Engineer: The target is a bacterial thioredoxin-dependent peroxiredoxin, an enzyme that reduces peroxides.

Its sequence is MAILNVGDDAPSFELDTDAGERVSSRALQGKPIVLFFYPKDDTPGCTIECKEFRDAKASFEQRAFVFGISPDDVASHQAFRDKYALNFPLLSDPGHQVAEAFGVWAERKPGSFGILRTTFIIDQGKVIRVFEGVKPEGHAAEVLAALP

The starting 64-residue minibinder, our first parent sequence, is DMSFDELLELILAKAAEKRAKYPEWSNEMIWEFNEDELENHYYRDLPTPELWDRFMAEFRRRFP

Structure prediction before any mutation:
Amino acid sequence: MAILNVGDDAPSFELDTDAGERVSSRALQGKPIVLFFYPKDDTPGCTIECKEFRDAKASFEQRAFVFGISPDDVASHQAFRDKYALNFPLLSDPGHQVAEAFGVWAERKPGSFGILRTTFIIDQGKVIRVFEGVKPEGHAAEVLAALP
Amino acid sequence: DMSFDELLELILAKAAEKRAKYPEWSNEMIWEFNEDELENHYYRDLPTPELWDRFMAEFRRRFP
Repeated sequence: MAILNVGDDAPSFELDTDAGERVSSRALQGKPIVLFFYPKDDTPGCTIECKEFRDAKASFEQRAFVFGISPDDVASHQAFRDKYALNFPLLSDPGHQVAEAFGVWAERKPGSFGILRTTFIIDQGKVIRVFEGVKPEGHAAEVLAALP
Repeated sequence: DMSFDELLELILAKAAEKRAKYPEWSNEMIWEFNEDELENHYYRDLPTPELWDRFMAEFRRRFP
């Protein structure tokens, strides 16, 4: 399964957030979508990444919808949000179906599948930027710099 | 592409960098962060579960 490329149609998604709200990608209009896939709530790397997006909220909020997404369930996302005062929605993909559609569900160690840390910028239903092999430190800033 | 020992020295260097940057992190947090690095970037260099487990054991032993 290959990661989506720039120019590809972005798969639609409809997932629950950490707040228990249902988000449909089809209903998101007027701004690009930043969708950052991370492996697991409340681990050091994912926490750095999410805290940096949290701290950049003011810079993003008029420029893009920002979502973190992982296979963790809503309860896990809620706890993670509360622990670190995260201020953007976390999407729950517990069957990893959305991750598979974006091509980011892959073997990360022998015999074990997980999320490749990958960020997409989606505009008008098209992938306009892909960040593969994401390093958590500095990532929110590089995404912000890449917004149209 | 990288031998076991070469990768171990690389990961030990990255771990030392994180200890310097986040002095409040426990050893377990540094190990977990660097295992995530390994999973995300160096998976192919440790192609069997036995080699993976041996690597992580040796990393933790060398970075107490």

What is the site like?

Analyst: The target's Pro44, Gly45 and Ile48 form a nonpolar helical patch. Strand residues Arg108 and Lys109 and loop residue Arg117 supply positive charge, while other loops present Pro110, Gly133 and Glu137. The binder meets this surface mainly with its second helix. All structures and binding outcomes here come from computation, not measurement.

Engineer: Would Glu37Tyr + Asn40Asp + Tyr43Arg leave the binder binding any differently from the parent sequence?

Analyst: No, essentially no differently in the predictions, so the parent stays. In helix 2, Asp40 trades a hydrogen bond to the target's Arg117 backbone for salt bridges with Arg108 and Arg117. Arg43 still lies against the target's Arg108 but gives up the tyrosine's contacts with Glu107 and Lys109, and position 37 remains peripheral. Gains and losses may cancel.

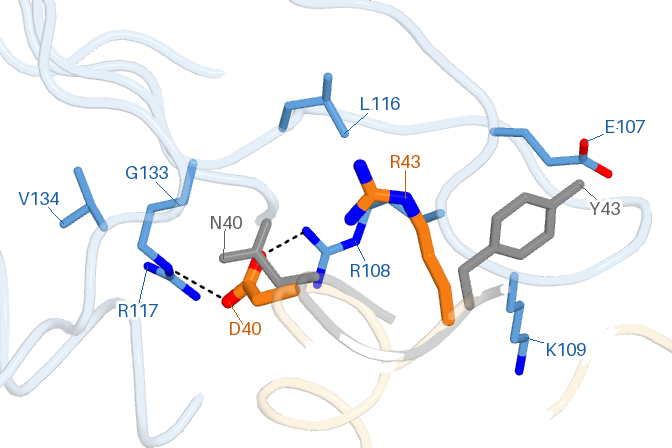
Tyr43Arg and Asn40Asp near the target's Glu107, Arg108 and Arg117, with old side chains gray, new ones orange and target residues blue. In every panel, a dashed line is a polar contact in that particular model; some don't hold up in repeat predictions, and the text doesn't count them.

Engineer: Tell me whether the Glu39Ile + Tyr43Val + Trp52Val variant gains or loses affinity.

Analyst: It loses a great deal of predicted affinity, and no reliable bound structure emerges. In the parent, Glu39 pairs with the target's Arg108, Tyr43 lies alongside, and Trp52 in helix 3 covers the target's Lys109 and Pro110. Short, branched replacements may leave that whole edge unsupported.

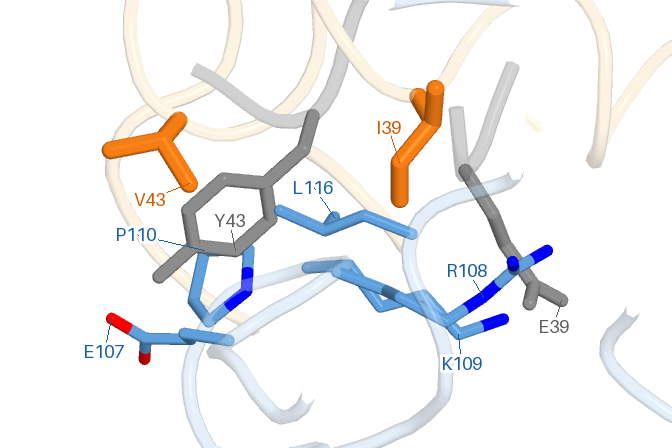
Tyr43Val and Glu39Ile beside the target's Glu107, Arg108 and Lys109.

Engineer: Is Met29Gln + Glu39Gln + Asn40Thr likely to make the binder stickier?

Analyst: Yes, it is predicted to be stickier, and it becomes the parent sequence. Gln29 rests on the target's Pro44, as methionine did. Gln39 exchanges a salt bridge with the target's Arg108 for a hydrogen bond. Thr40 leaves the target's Arg117 backbone, hydrogen-bonds to Arg108 and sits against Gly133. Neutral polar groups seem to suit this arginine, though no single replacement can be credited.

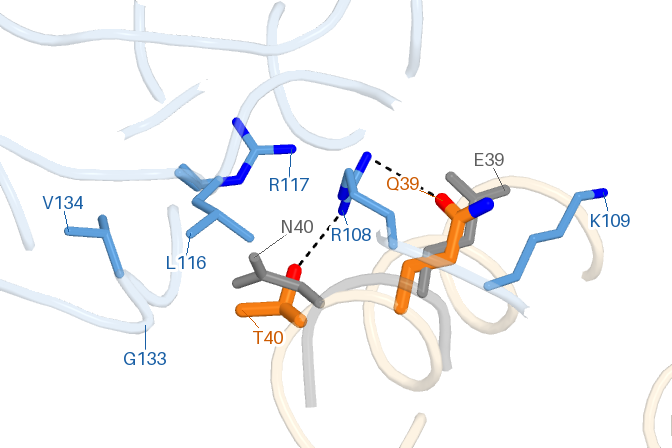
Asn40Thr and Glu39Gln with the target's Arg108, Arg117 and Gly133.

Engineer: Does the Lys18Thr + Glu35Tyr + Glu37Ser variant hold on more tightly?

Analyst: Seemingly not; its modelled grip loosens. Position 18 in helix 1 loses its salt bridge to the target's Glu137. Tyr35 abandons the charge pair with the target's Lys109 to lean on Arg108 and bond to its backbone, while Ser37 only grazes the surface. The binder's Glu32 and Phe33 also slip off the target's Pro44, suggesting a less well seated helix.

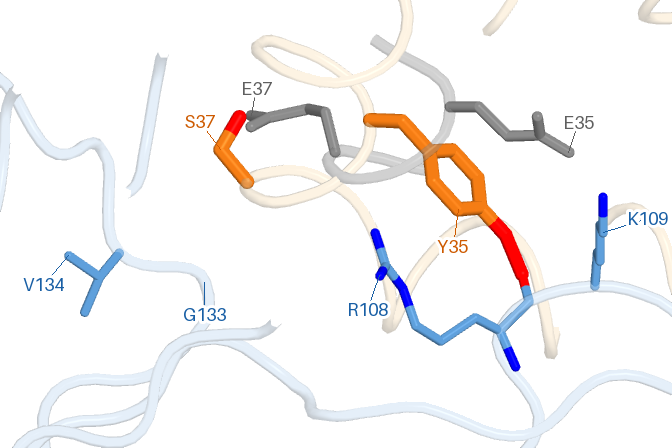
Glu35Tyr and Glu37Ser near the target's Arg108, Lys109 and Gly133, with the old binder laid onto the new pose.

Engineer: Would Lys21Arg + Tyr22Phe + Phe33Ile bind any differently from the parent sequence?

Analyst: Yes, more weakly, by prediction. Arg21 preserves the salt bridge to the target's Glu137, but loop residue Phe22 lacks the hydroxyl that hydrogen-bonded to it. Ile33 keeps the target's Pro44 and Gly45 yet falls short of Ile48. Either loss could account for the decline.

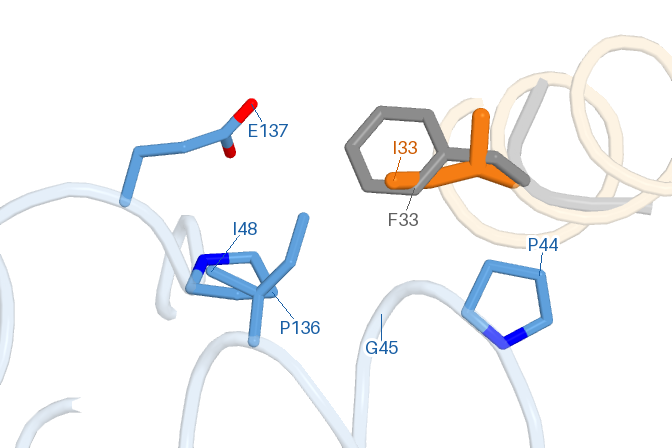
Phe33Ile facing the target's Pro44, Gly45 and Ile48.

Engineer: Tell me whether Glu32Arg + Asp36Gln + Gln39Glu gains or loses affinity.

Analyst: Predicted affinity falls sharply, with no dependable placement on the target. The parent's Glu32 lies on the target's Thr43 and Pro44, and Asp36 forms salt bridges with Arg108 and Arg117. Glu39 merely restores the starting residue, so neutralizing position 36 and reversing the charge at 32 are likelier causes.

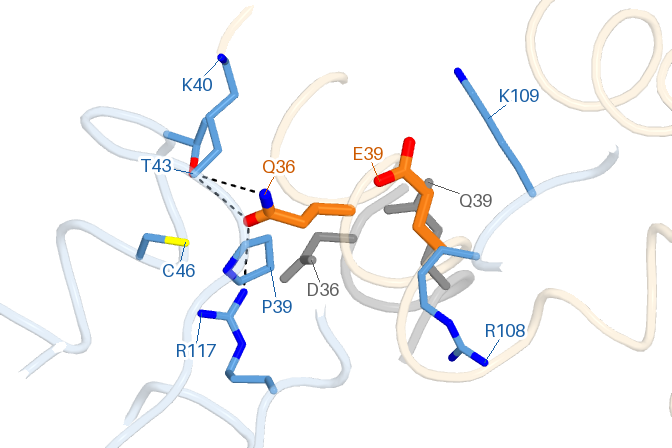
Asp36Gln and Gln39Glu near the target's Arg108, Lys109 and Arg117.

Engineer: Is Phe33Leu + Tyr43Arg + Thr48Ile likely to make it stickier?

Analyst: No, it is expected to be far less sticky, and its bound position is uncertain. Arg43 appeared earlier without a net penalty, and the binder's loop residue Thr48 only brushes the target's Pro110. Suspicion therefore falls on losing Phe33, whose broad ring spans the target's Pro44, Gly45 and Ile48.

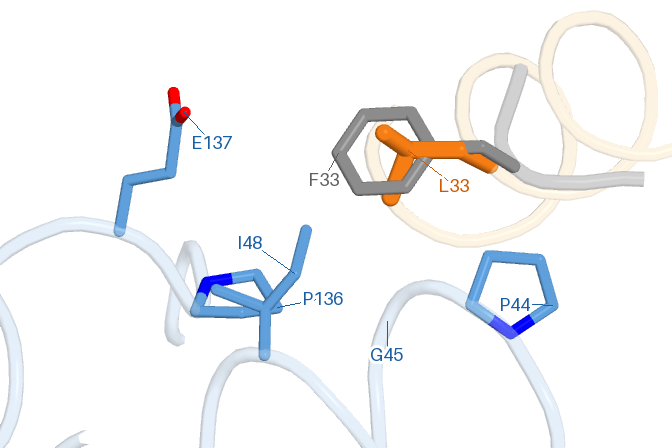
Phe33Leu by the target's Pro44, Gly45 and Ile48.

Engineer: Does Glu37Val + Tyr43Ala + Pro49Val hold on more tightly?

Analyst: Seemingly yes, in the model, and this becomes the parent sequence. Val37 loses a faint contact with the target's Lys135, Ala43 retains only a trace of the tyrosine's packing on Arg108, and Val49 in helix 3 takes over proline's place against Pro110. The binder's Gln39 gains packing on the target's Lys109 but drops its hydrogen bond to Arg108. These contacts don't explain the gain, though the ring at 43 appears dispensable.

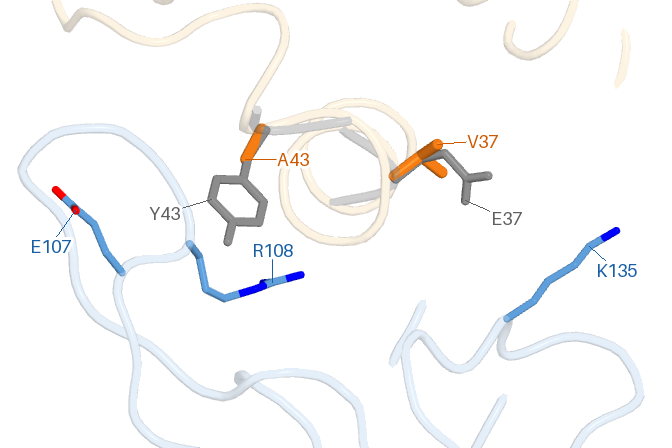
Tyr43Ala and Glu37Val near the target's Glu107, Arg108 and Lys135.

Engineer: Would Gln29Lys + Leu46Ala + Pro47Glu bind any differently?

Analyst: Yes, far more weakly in the prediction, which finds no trustworthy complex. The parent's Gln29 lies on the target's Pro44, whereas loop residues Leu46 and Pro47 just skim Pro110. A charge may be unwelcome on the nonpolar patch, or the loop replacements may disturb how helix 3 is held.

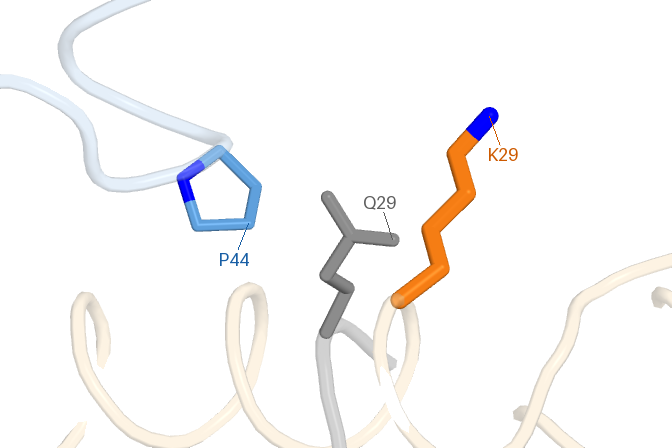
Gln29Lys next to the target's Pro44.

Engineer: Tell me whether Tyr22Val + Pro47Val + Thr48Val gains or loses affinity.

Analyst: It loses heavily in computed affinity. Val22 provides neither the tyrosine's packing on the target's Ile48 nor its hydrogen bond to Glu137. The other valines lose light contacts with the target's Pro110, and helix 2 sheds packing on Thr43, Gly45 and Lys109. Tyrosine plausibly fits because it serves a nonpolar and a charged neighbour at once.

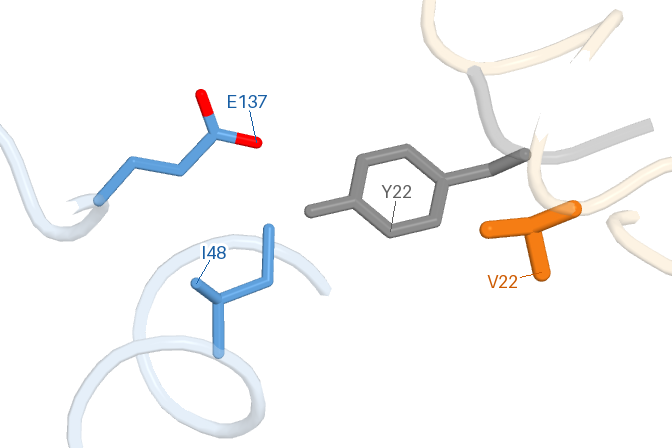
Tyr22Val with the target's Ile48 and Glu137.

Engineer: Is Lys18Ala + Asp45Tyr + Pro64Gln likely to make it stickier?

Analyst: Yes, likely stickier according to the model, so it is the new parent sequence. Ala18 gives up the salt bridge to the target's Glu137, while the binder's positions 45 and 64 make no lasting contact before or after. Gln39 regains its hydrogen bond to the target's Arg108, but the cause of the gain is unclear. Lys18's bridge seems optional, so its loss probably does not explain the earlier Thr18 variant by itself.

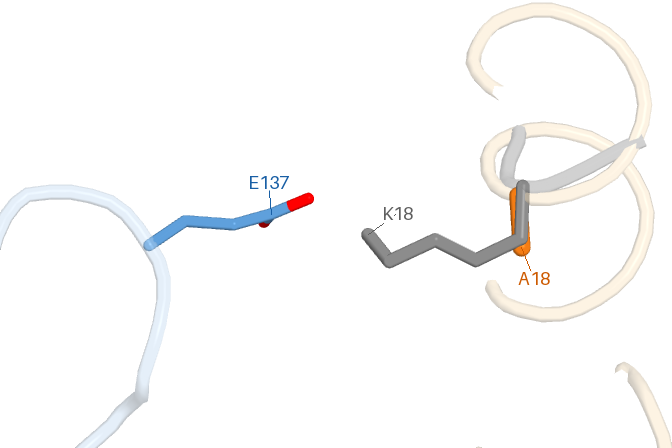
Lys18Ala near the target's Glu137.

Engineer: Does Phe33Tyr + Glu35Arg + Trp52Phe hold on more tightly?

Analyst: Seemingly not; the predicted grip loosens greatly. Tyr33 keeps its packing and adds a hydrogen bond to the target's Glu137, but the binder's Lys21 loses its salt bridge there. Arg35 turns attraction to the target's Lys109 into likely repulsion. The smaller Phe52 no longer reaches the target's Pro110, and the bond from Gln39 to Arg108 disappears.

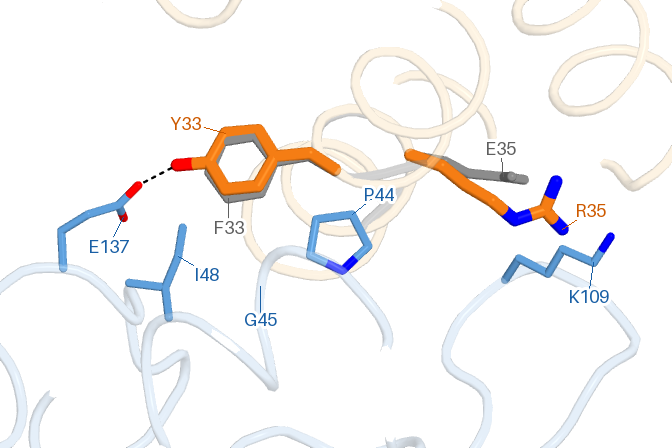
Phe33Tyr and Glu35Arg with the target's Pro44, Ile48, Lys109 and Glu137.

Engineer: Would Glu35Tyr + Asp36Met + Leu46Asn bind any differently?

Analyst: Yes, far more weakly by prediction, with no credible docked arrangement. The variant removes the acids that pair with the target's Arg108, Lys109 and Arg117, and makes a marginal loop position polar. Tyrosine and methionine cannot offset those positive charges, a plausible reason for the drop.

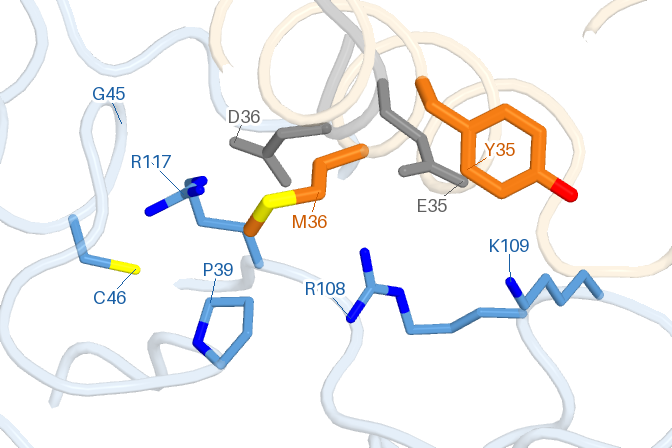
Asp36Met and Glu35Tyr near the target's Arg108, Lys109 and Arg117.

Engineer: Tell me whether Gln29Glu + Phe33Leu + Glu35Gln gains or loses affinity.

Analyst: It is predicted to lose a lot. Glu29 still rests on the target's Pro44, but Leu33 touches only that proline, leaving Gly45 and Ile48. Neutral Gln35 lets go of the target's Lys109. Both the nonpolar and charged parts of the interface appear to suffer.

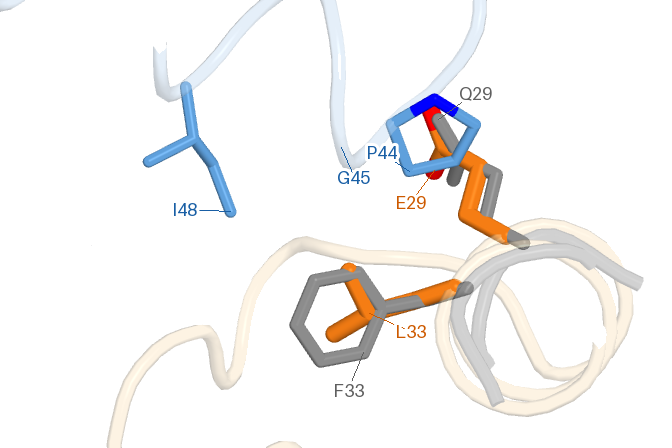
Phe33Leu and Gln29Glu against the target's Pro44, Gly45 and Ile48.

Engineer: Is Ile11Phe + Lys21Glu + Thr40Asp likely to make it stickier?

Analyst: No, it is modelled as less sticky. Position 11 stays off the interface, and Glu21 loses lysine's pairing with the target's Glu137. Asp40 forms salt bridges with the target's Arg108 and Arg117 but gives up Gly133, while the binder's Asp36 loses its backbone hydrogen bond with Arg108. Neither Asp40 variant improves, perhaps because Asp36 already serves those arginines.

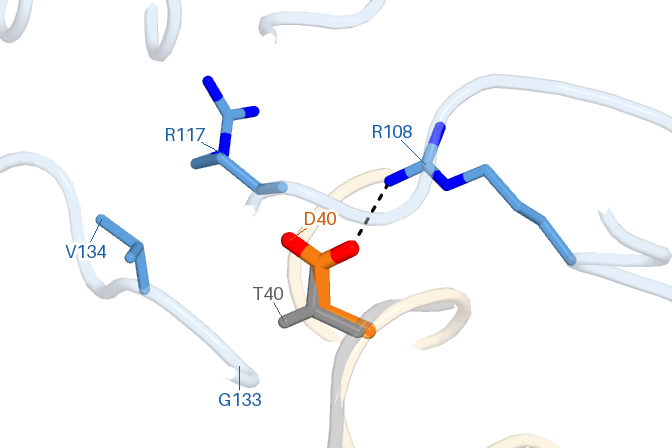
Thr40Asp with the target's Arg108, Arg117 and Gly133.

Engineer: Does Glu35Asp + Asp36Glu + Val49Tyr hold on more tightly?

Analyst: Seemingly not; the computed grip is much looser, and the binder shifts. Shorter Asp35 switches from the target's Lys109 to Arg108. Longer Glu36 keeps the target's Arg117 but leaves Arg108, bonding to Thr43 and the backbone of Gly45 and Cys46. Tyr49 still meets the target's Pro110, while Gln39 and Thr40 lose their hydrogen bonds to Arg108. With the charges unchanged, side-chain size seems to matter too.

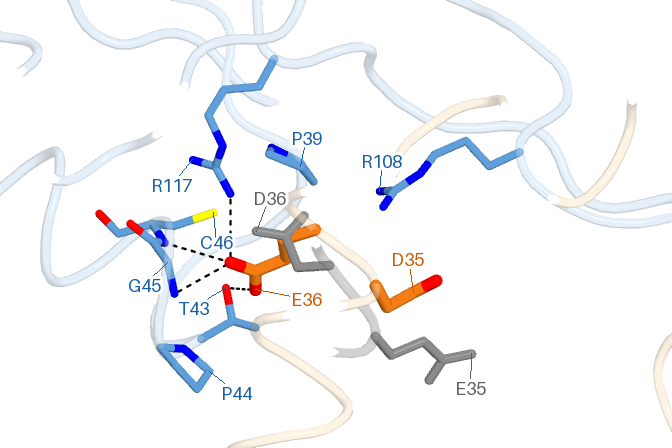
Asp36Glu and Glu35Asp near the target's Thr43, Gly45, Cys46, Arg108 and Arg117.

Engineer: Which design is best overall?

Analyst: The one carrying Lys18Ala + Met29Gln + Glu37Val + Glu39Gln + Asn40Thr + Tyr43Ala + Asp45Tyr + Pro49Val + Pro64Gln. It is predicted to bind far better than the start, with a confidently modelled interface.

Its sequence is DMSFDELLELILAKAAEARAKYPEWSNEQIWEFNEDVLQTHYARYLPTVELWDRFMAEFRRRFQ

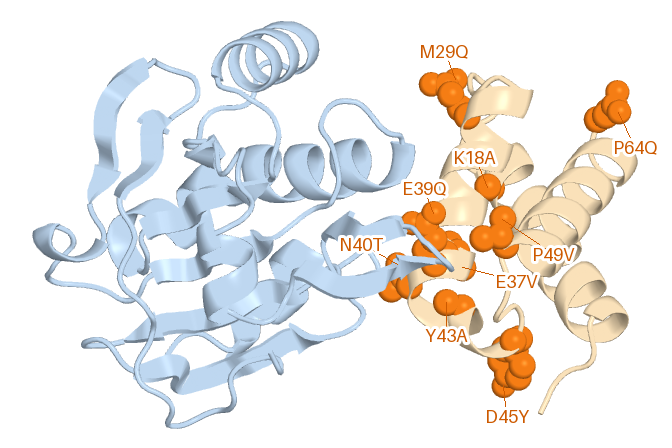
The final complex, with the target pale blue, the binder pale orange and side chains that differ from the start as orange spheres.

Engineer: What does this target want from a binder?

Analyst: Replacements always come in groups here, so each preference is an inference. Over the target's Pro44, Gly45 and Ile48, the predictions favor the binder's aromatic Phe33, flanked by Trp25, Glu32 and neutral Gln29. Beside the target's Glu137, they favor Tyr22's hydroxyl and a positive charge at 21.

The target's basic patch is best met by Glu35 for Lys109 and Asp36 for Arg108 and Arg117, with neutral Gln39 and Thr40 hydrogen-bonding to Arg108. The binder's Thr40 and His41 cover the target's Gly133, and nonpolar Val49 and large Trp52 cover Pro110. Binder positions 18, 37 and 43 can be small.

The predictions argue against shrinking the aromatics at 22, 33 or 52, charging position 29, or making 21 acidic. They also disfavor removing the acids at 35 and 36 or swapping their lengths.